# Shaping a nanobody against a diguanylate cyclase

The target was a diguanylate cyclase from Gammaproteobacteria, possibly just one domain of it, and the binder was a 115-residue nanobody.

Target sequence: MQYVTTPPLSLIAIDLDHFKAINDQYNHQVGDAVLKEFVHLVQKLLRPSDLLSRTGGEEFAVLLPDTDLEEAGQIAERLRQRLEHCVLAVERQQIRVTISLGVAQYHHPNETIKDWFNSADTLLYRAKRNGRNRVEVEPH

Starting design: QVQLVESGGALVQPGGSLRLSCAASGFTSSFLLLRWYRQAPGKEREWVAGMLALLTGTSYEDSVKGRFTISRDDARNTVYLQMNSLKPEDTAVYYCNVLGGKEYWGQGTQVTVSS

Structure prediction before any mutation:
């Protein structure tokens, strides 16, 4: 009997940098539009089988099937760079926003899904503490 | 032990609708991805739709977007695929797939869209 190996699986945790300041400077309608444009832009960069989910007010997660850590890090950096160089035209405003990202691969079979999510969140927190607008990737 | 059993496949005319069900046993809240795949005659198995088990998030293959909807009923441990506006090219064996620690496959259910 031959067993199929488990394909790699990676997670990107994302937070929009200084999102509260956007709501404070403008209003909630502008903030909501920024989130909407962010989602639109991210989905253009993802494959159809990738899944984007909102996990909080300005927090998001991207699940990457069949994606190892190196490839996930490259995807995260592409997202970061695209946002950094983009001006969002929302509600008649032109807004610049950056993102901080944490990237972790799921480690079969010795890691729980909860631990894997916590790893990505910890890396995201590190990205925010180390200056924001950056990707932190799980050490190998 | 996790087991997945699909049902609801049938012969239907173009433009019709079907709802596929995937009954799961042995499930825990630790599952991550709930997916549907299909394999048409003479083609490789292809991904159709997916959803996160613990978060809100769905995605669809381009050719089914707007016509197919993946959903779940946590109380019944069941995943659904609602298929509307069916076309002959949707003819395939449809497979339920669950990823959570390990990957699990159902045995498949045949959908045939034909006059």
């Amino acid at each position: 009997m031959q067993y199929v190996t488990t394909p790699p699986l990676s997670l990107i945790a994302i937070d929009l940098d200084h999102f509260k300041a956007i709501n404070d400077q403008y209003n909630h309608q502008v903030g909501d539009a920024v989130l909407k444009e962010f989602v639109h832009l991210v989905q253009k960069l993802l494959r159809p089988s990738d899944l984007l989910s909102r996990t909080g007010g300005e927090e998001f997660a991207v699940l990457l099937p069949d994606t190892d850590l190196e490839e996930a890090g490259q995807i995260a950096e592409r997202l970061r760079q695209r946002l950094e160089h983009c001006v969002l035209a929302v509600e008649r405003q032109q807004i610049r926003v950056t993102i901080s990202l944490g990237v972790a691969q799921y480690h079969h079979p010795n890691e729980t899904i909860k631990d894997w999510f916590n790893s990505a969140d910890t890396l995201l927190y590190r990205a925010k503490r180390n200056g924001r607008n950056r990707v932190e990737v799980e050490p190998h | 032990q996790v087991q997945l059993v699909e049902s609801g496949g049938a012969l239907v005319q173009p433009g019709g609708s079907l709802r596929l069900s995937c009954a799961a046993s042995g499930f825990t809240s630790s599952f991550l991805l709930l997916r549907w795949y299909r394999q048409a005659p003479g083609k490789e198995r292809e991904w159709v739709a997916g959803m996160l088990a613990l978060l809100t998030g769905t995605s669809y293959e381009d050719s089914v977007k707007g016509r197919f909807t993946i959903s779940r009923d946590d109380a019944r441990n069941t995943v659904y695929l609602q298929m509307n506006s069916l076309k002959p090219e949707d003819t395939a064996v449809y497979y339920c797939n669950v990823l959570g620690g390990k990957e699990y496959w159902g045995q498949g259910t045949q959908v045939t869209v034909s006059s």

Numbering runs sequentially along each chain, without any antibody scheme. Binding was never measured: every structure and outcome here was computed.

The starting design lay across a largely hydrophobic surface formed by the target's strand residues L9, L51 and L63 and helical residues I113, W116 and F117. The binder covered it with L32 and L33 of CDR1, L52 and L55 of CDR2, and L99 of CDR3. Framework W47 rested on target P48 and S49, while binder T56, S59 and G101 made hydrogen bonds. Each step altered the working design, meaning the best so far.

## 1. L52->G and S59->L

In CDR2, L52 packed against target L51 and L63, while S59 touched target L51 and hydrogen-bonded to the backbone of P48. Replacing both was predicted to be deleterious. No reliable pose emerged. Glycine gave up a hydrophobic side chain and leucine a hydroxyl, and either loss could have been responsible.

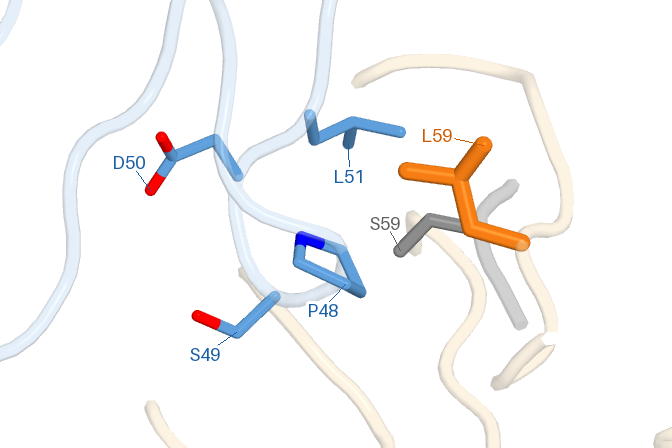
S59->L is shown near target P48, S49, D50 and L51, with the old side chain gray, the new one orange and target residues blue. Here and below, any dashes link polar atoms that lie close in one sampled model; the text follows the consensus of the predictions, so the two can differ.

## 2. L32->K

L32 of CDR1 sat among target L9, L63, I113, W116 and F117. With lysine there, predicted affinity decreased, and the model could not place the binder with confidence. Burying a charge among nonpolar side chains was probably too costly.

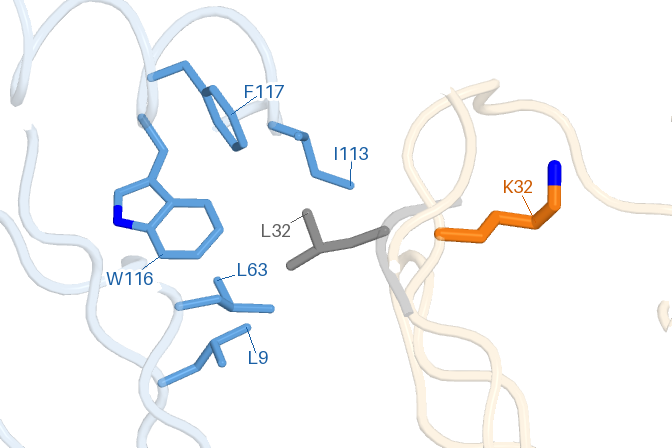
L32->K is laid onto the earlier design's pose, with target L9, L63, I113, W116 and F117.

## 3. L32->Y

The same leucine, in the same hydrophobic hollow, next became tyrosine. This was predicted to be harmful, and the pose was uncertain. A rigid ring tipped with a hydroxyl may have been too bulky for the space.

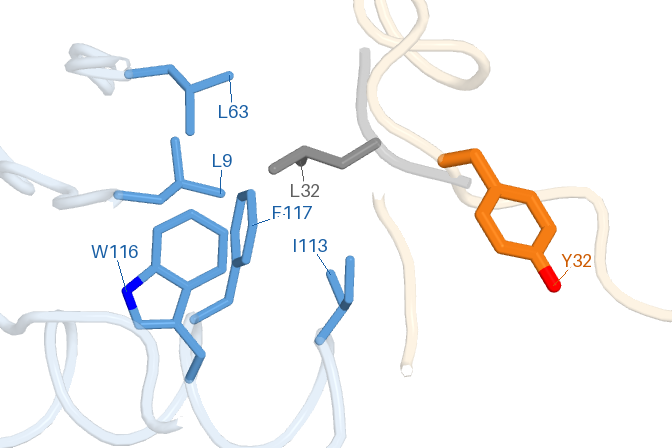
L32->Y is shown with target L9, L63, I113, W116 and F117.

## 4. S30->I

S30 of CDR1 only grazed target I113. The isoleucine variant was less likely to bind, by the model, and had no dependable pose. So marginal a contact did not explain the result, though a larger, hydrophobic residue might have disturbed the loop.

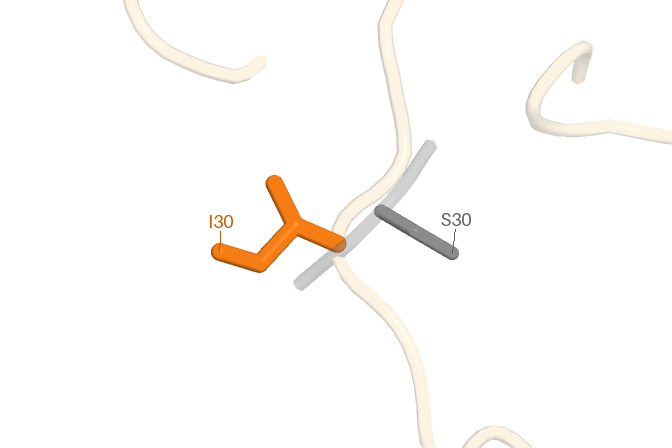
S30->I is shown with no target residue close enough to be drawn.

## 5. L32->I and L55->W

L32 still occupied its hollow, and L55 of CDR2 lay against target S53, T55 and F117. The pair of substitutions was predicted to be beneficial and entered the working design.

I32 kept target L9, L63, I113 and W116, exchanging F117 for Y106. W55 retained the leucine's partners and also reached L11 and A61, although binder T56 lost its backbone hydrogen bond to target S53. The broad indole plausibly covered more of the strand surface, but neither substitution was tested alone.

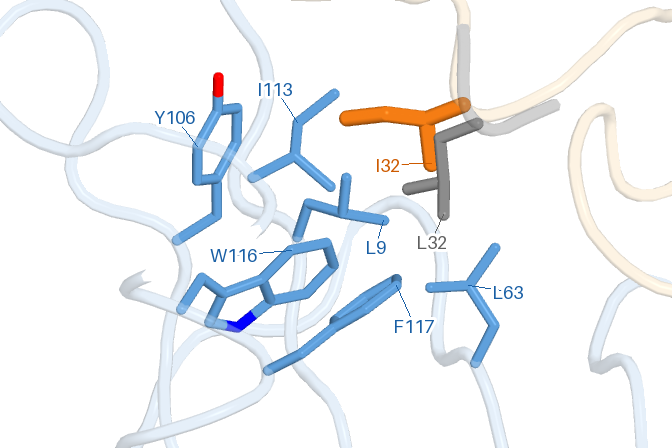
L32->I is shown with target L9, L63, Y106, I113, W116 and F117.

## 6. I32->V and G101->L

I32 touched target L9, L63, Y106, I113 and W116, and the backbone of G101 in CDR3 hydrogen-bonded to target H108. Predicted binding was sharply reduced, with no trustworthy pose. Valine offered less packing surface, but the similarly sized threonine later proved acceptable in another context. That cast some suspicion on position 101, where leucine may have prevented a backbone shape open to glycine.

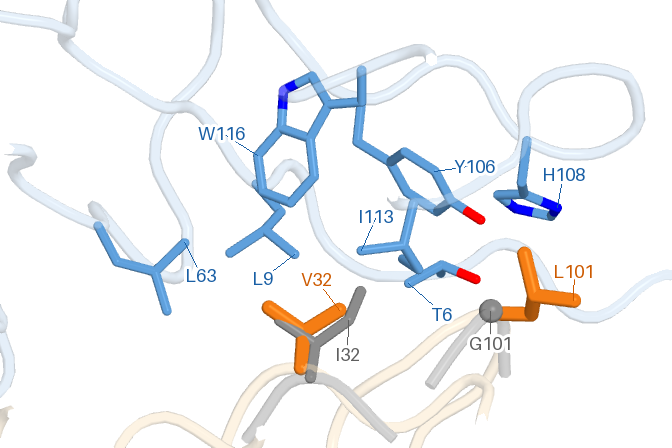
I32->V and G101->L are shown with target T6, L9, L63, Y106, H108, I113 and W116.

## 7. G50->A and K102->R

G50 of CDR2 brushed target L51, and K102 of CDR3 brushed target H108. Together the substitutions were predicted to be neutral, so the working design stayed as it was.

A50 packed on target L51, while R102 remained as peripheral as the lysine. Binder T56 regained its bond to target S53, but binder L99 left target L9. Small gains and losses may have cancelled.

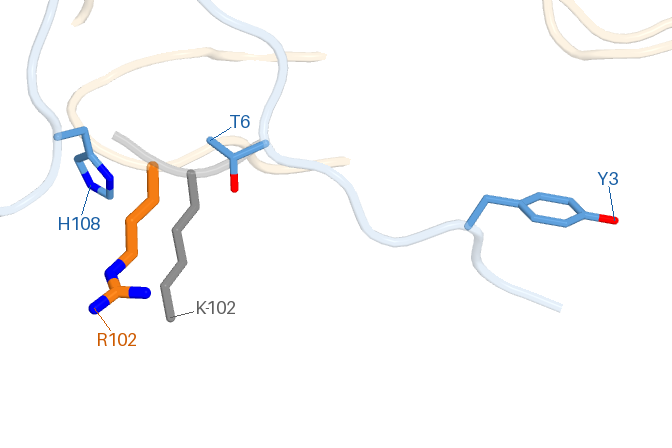
K102->R is shown with target Y3, T6 and H108.

## 8. L52->Y

Binder L52, which rested on target L51 and L63, was this time changed alone. Predicted affinity decreased steeply, and no convincing pose remained. Tyrosine may have pushed its hydroxyl into a nonpolar site with no hydrogen-bond partner. Ring size alone seemed a weaker explanation, given the phenylalanine tried later.

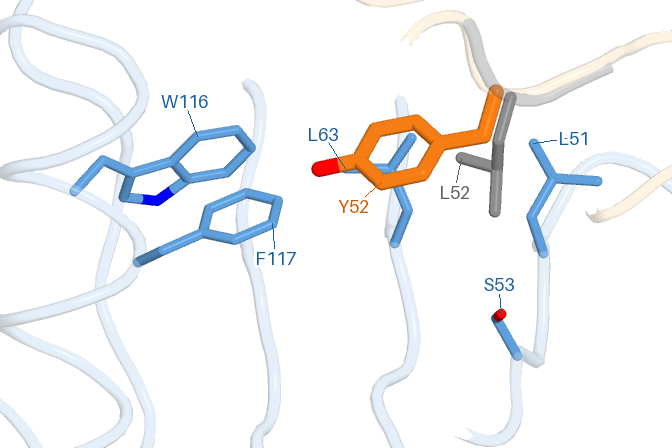
L52->Y is shown with target L51, S53, L63, W116 and F117.

## 9. S30->F, L33->I and M51->I

In CDR1, S30 skimmed target I113, and L33 packed on target L51, L63 and P65. M51 of CDR2 scarcely met target L51. The model rated the triple variant less likely to bind and found no firm placement. The cause could not be isolated, although a large hydrophobic residue at position 30 had already fared poorly alone.

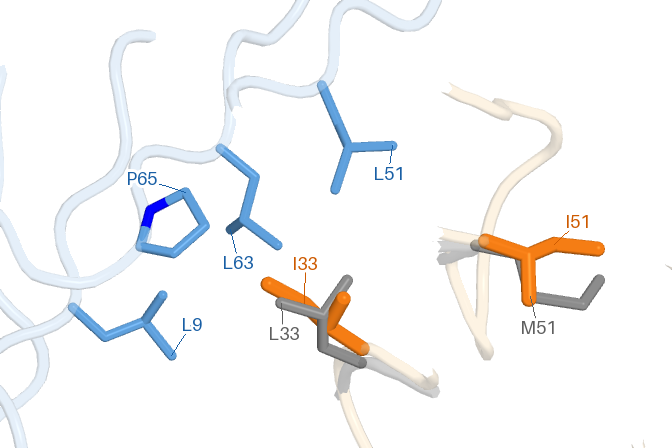
L33->I and M51->I are shown with target L9, L51, L63 and P65.

## 10. K102->L

K102 had only a glancing contact with target H108. Leucine was predicted to be helpful and was carried forward.

L102 packed against H108, while binder G101 lost its backbone hydrogen bond to that residue. This single substitution suggested that a nonpolar side chain suited the edge of the site better than a long, positively charged one, even at the price of a hydrogen bond.

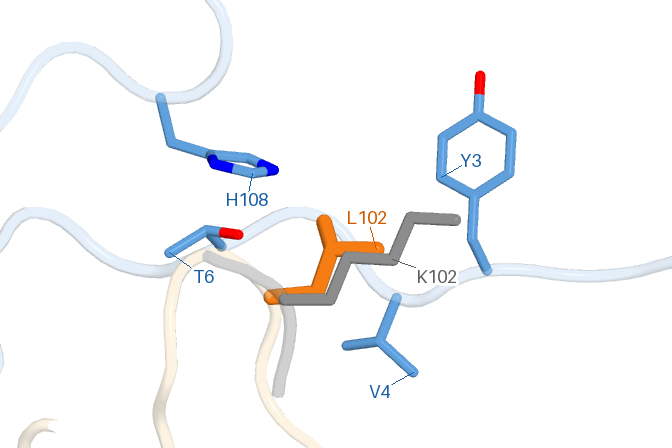
K102->L is shown with target Y3, V4, T6 and H108.

## 11. I32->T, L52->F and G57->D

I32 filled the hollow around target L9 and W116, and binder L52 lay on target L51 and L63. G57 of CDR2 barely reached target L51 and L52. Predicted binding was improved, and all three substitutions joined the working design.

T32 made no persistent contact. F52 bridged target L63 and F117, and D57 packed against and hydrogen-bonded to target S53. Binder R35 gained a salt bridge with target D66, and W55 gained target L51 and L63 while leaving T55. Binder L33 and L54 lost target L63 and F117, respectively. The interface appeared to have shifted toward CDR2, with aromatic packing and new polar bonds perhaps outweighing the losses, but no single substitution could be credited.

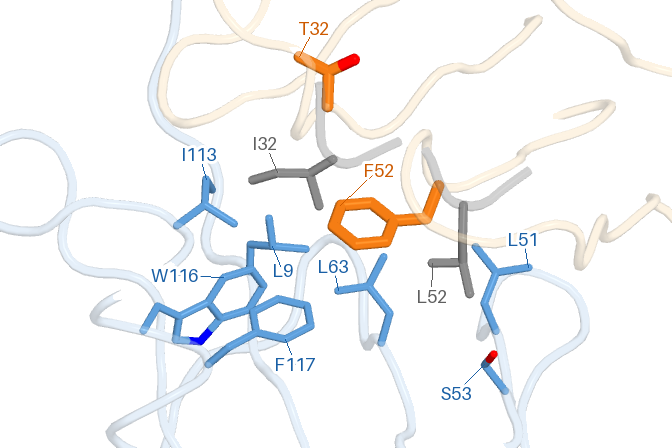
I32->T and L52->F are shown with target L9, L51, S53, L63, I113, W116 and F117.

## 12. L33->I, G100->A and Y104->W

L33 now packed on target P65. In CDR3, G100 lightly touched target Y106 and H108, and Y104 leaned on target V4. The combination was predicted to be harmful.

I33 reached target L9 and L63 as well as P65, and binder S59 hydrogen-bonded to the backbone of target P48. Neither A100 nor W104 held a lasting contact. Loosening CDR3 may have offset the gains, but the contacts gave no clear answer.

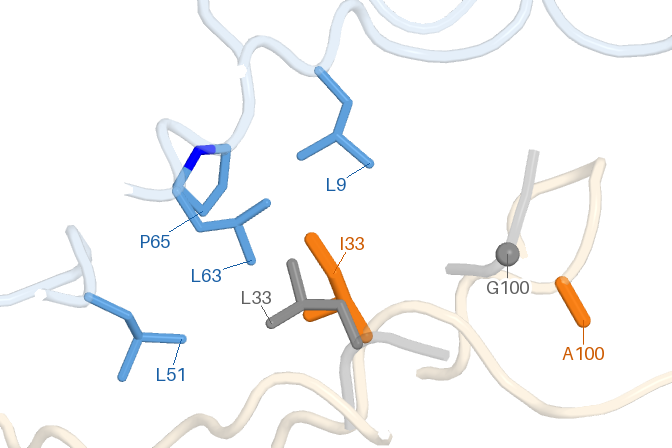
L33->I and G100->A are shown with target L9, L51, L63 and P65.

## 13. F31->T and Y104->F

F31 of CDR1 had no stable target contact, and Y104 still lay on target V4. Predicted affinity increased, and this variant became the working design.

T31 only grazed target I113, and F104 had no steady partner. Elsewhere, binder T32 settled onto target L9 and Y106 and binder L33 onto L9, while W55 left target L11. The benefit was probably indirect: shedding the ring at position 31 may have let CDR1 seat more closely, though the two substitutions were not separated.

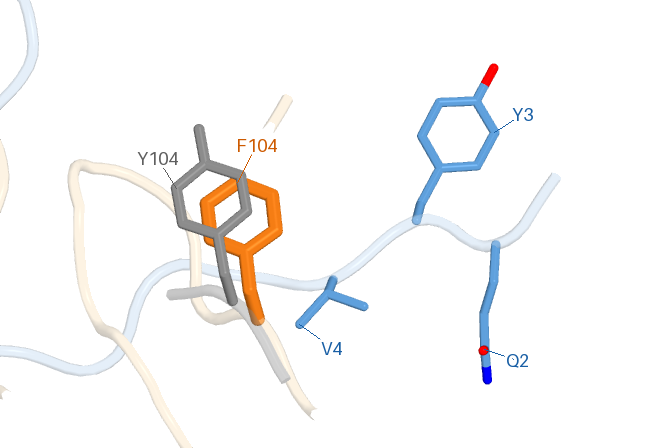
Y104->F is shown with target Q2, Y3 and V4.

## 14. F52->H and G101->R

F52 packed on target L63 and F117, and the backbone of G101 now hydrogen-bonded to target T6. These substitutions were predicted to be strongly deleterious, leaving no credible pose. Histidine brought polarity to a hydrophobic site, and arginine removed glycine's backbone freedom. Either could have been enough.

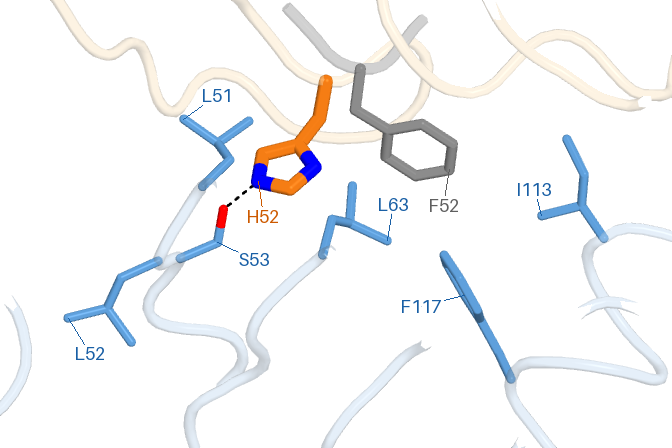
F52->H is shown with target L51, L52, S53, L63, I113 and F117.

## 15. R35->K and L102->P

R35 of CDR1 formed the salt bridge with target D66, while L102 by now just skimmed target V4 and T6. The variant was far less likely to bind, by the model, and its placement was unresolved. Lysine kept the charge but lacked arginine's reach and forked tip, and proline may have distorted the backbone beside G101. Their effects could not be told apart.

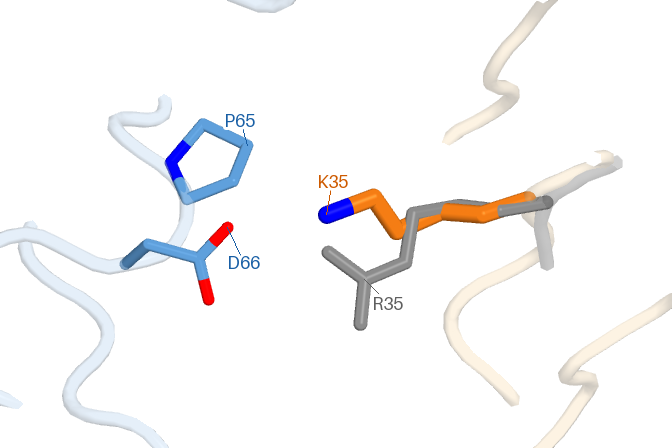
R35->K is laid onto the earlier design's pose, with target P65 and D66.

## 16. F52->H and S59->R

F52 spanned target L63 and F117, and S59 rested against target L51. Predicted binding was greatly reduced, without a reliable pose. Histidine at position 52 was shared with step 14, making it a reasonable suspect, but a long, charged arginine could also have crowded the surface near target L51.

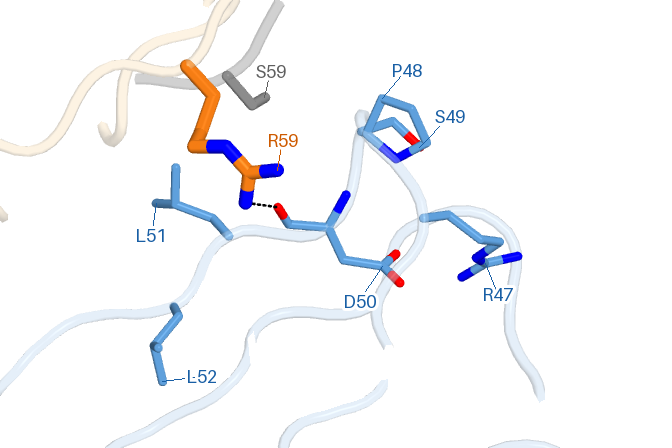
S59->R is shown with target R47, P48, S49, D50, L51 and L52.

## The resulting design

The best design was that of step 13, which combined F31->T, L32->T, L52->F, L55->W, G57->D, K102->L and Y104->F. It was predicted to bind far better than the start, with a confidently modelled interface.

Final design: QVQLVESGGALVQPGGSLRLSCAASGFTSSTTLLRWYRQAPGKEREWVAGMFALWTDTSYEDSVKGRFTISRDDARNTVYLQMNSLKPEDTAVYYCNVLGGLEFWGQGTQVTVSS

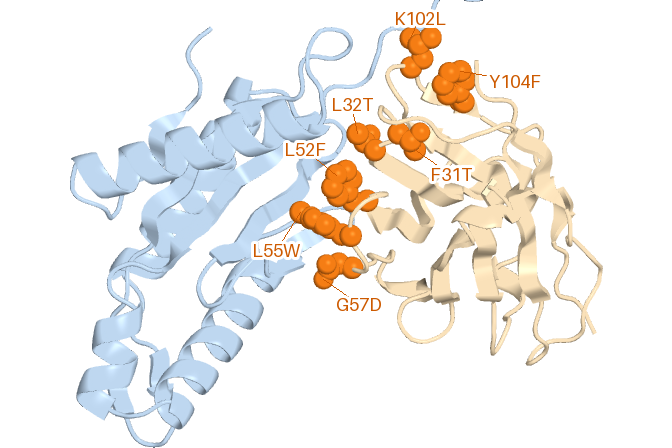
The whole final complex is shown with the target pale blue, the binder pale orange and the side chains that differ from the start as orange spheres.

## What the predictions favored

The predictions favored nonpolar cover for the target's strands and neighboring helix. Binder F52 lay on target L63 and F117, W55 spread over target L51, S53, A61, L63 and F117, and L33 met target L9, L63 and P65. Position 32 suited a modest, uncharged side chain, finally threonine against target L9, Y106 and I113.

Around this core, the favored design paired binder R35 with target D66 and binder D57 with target S53. It kept W47 on target P48 and S49, and a small serine at 59 beside target L51. In CDR3, L99 and E103 packed on target P7, the backbone of G101 bonded to target T6, and leucine was preferred to lysine at 102.

The clearest things to avoid, each tested alone, were lysine or tyrosine at binder position 32, tyrosine at 52 and isoleucine at 30. The predictions also disfavored histidine or glycine at 52, phenylalanine at 30, isoleucine at 33, large residues at 59 or 101, lysine at 35 and proline at 102, though these appeared only in combinations.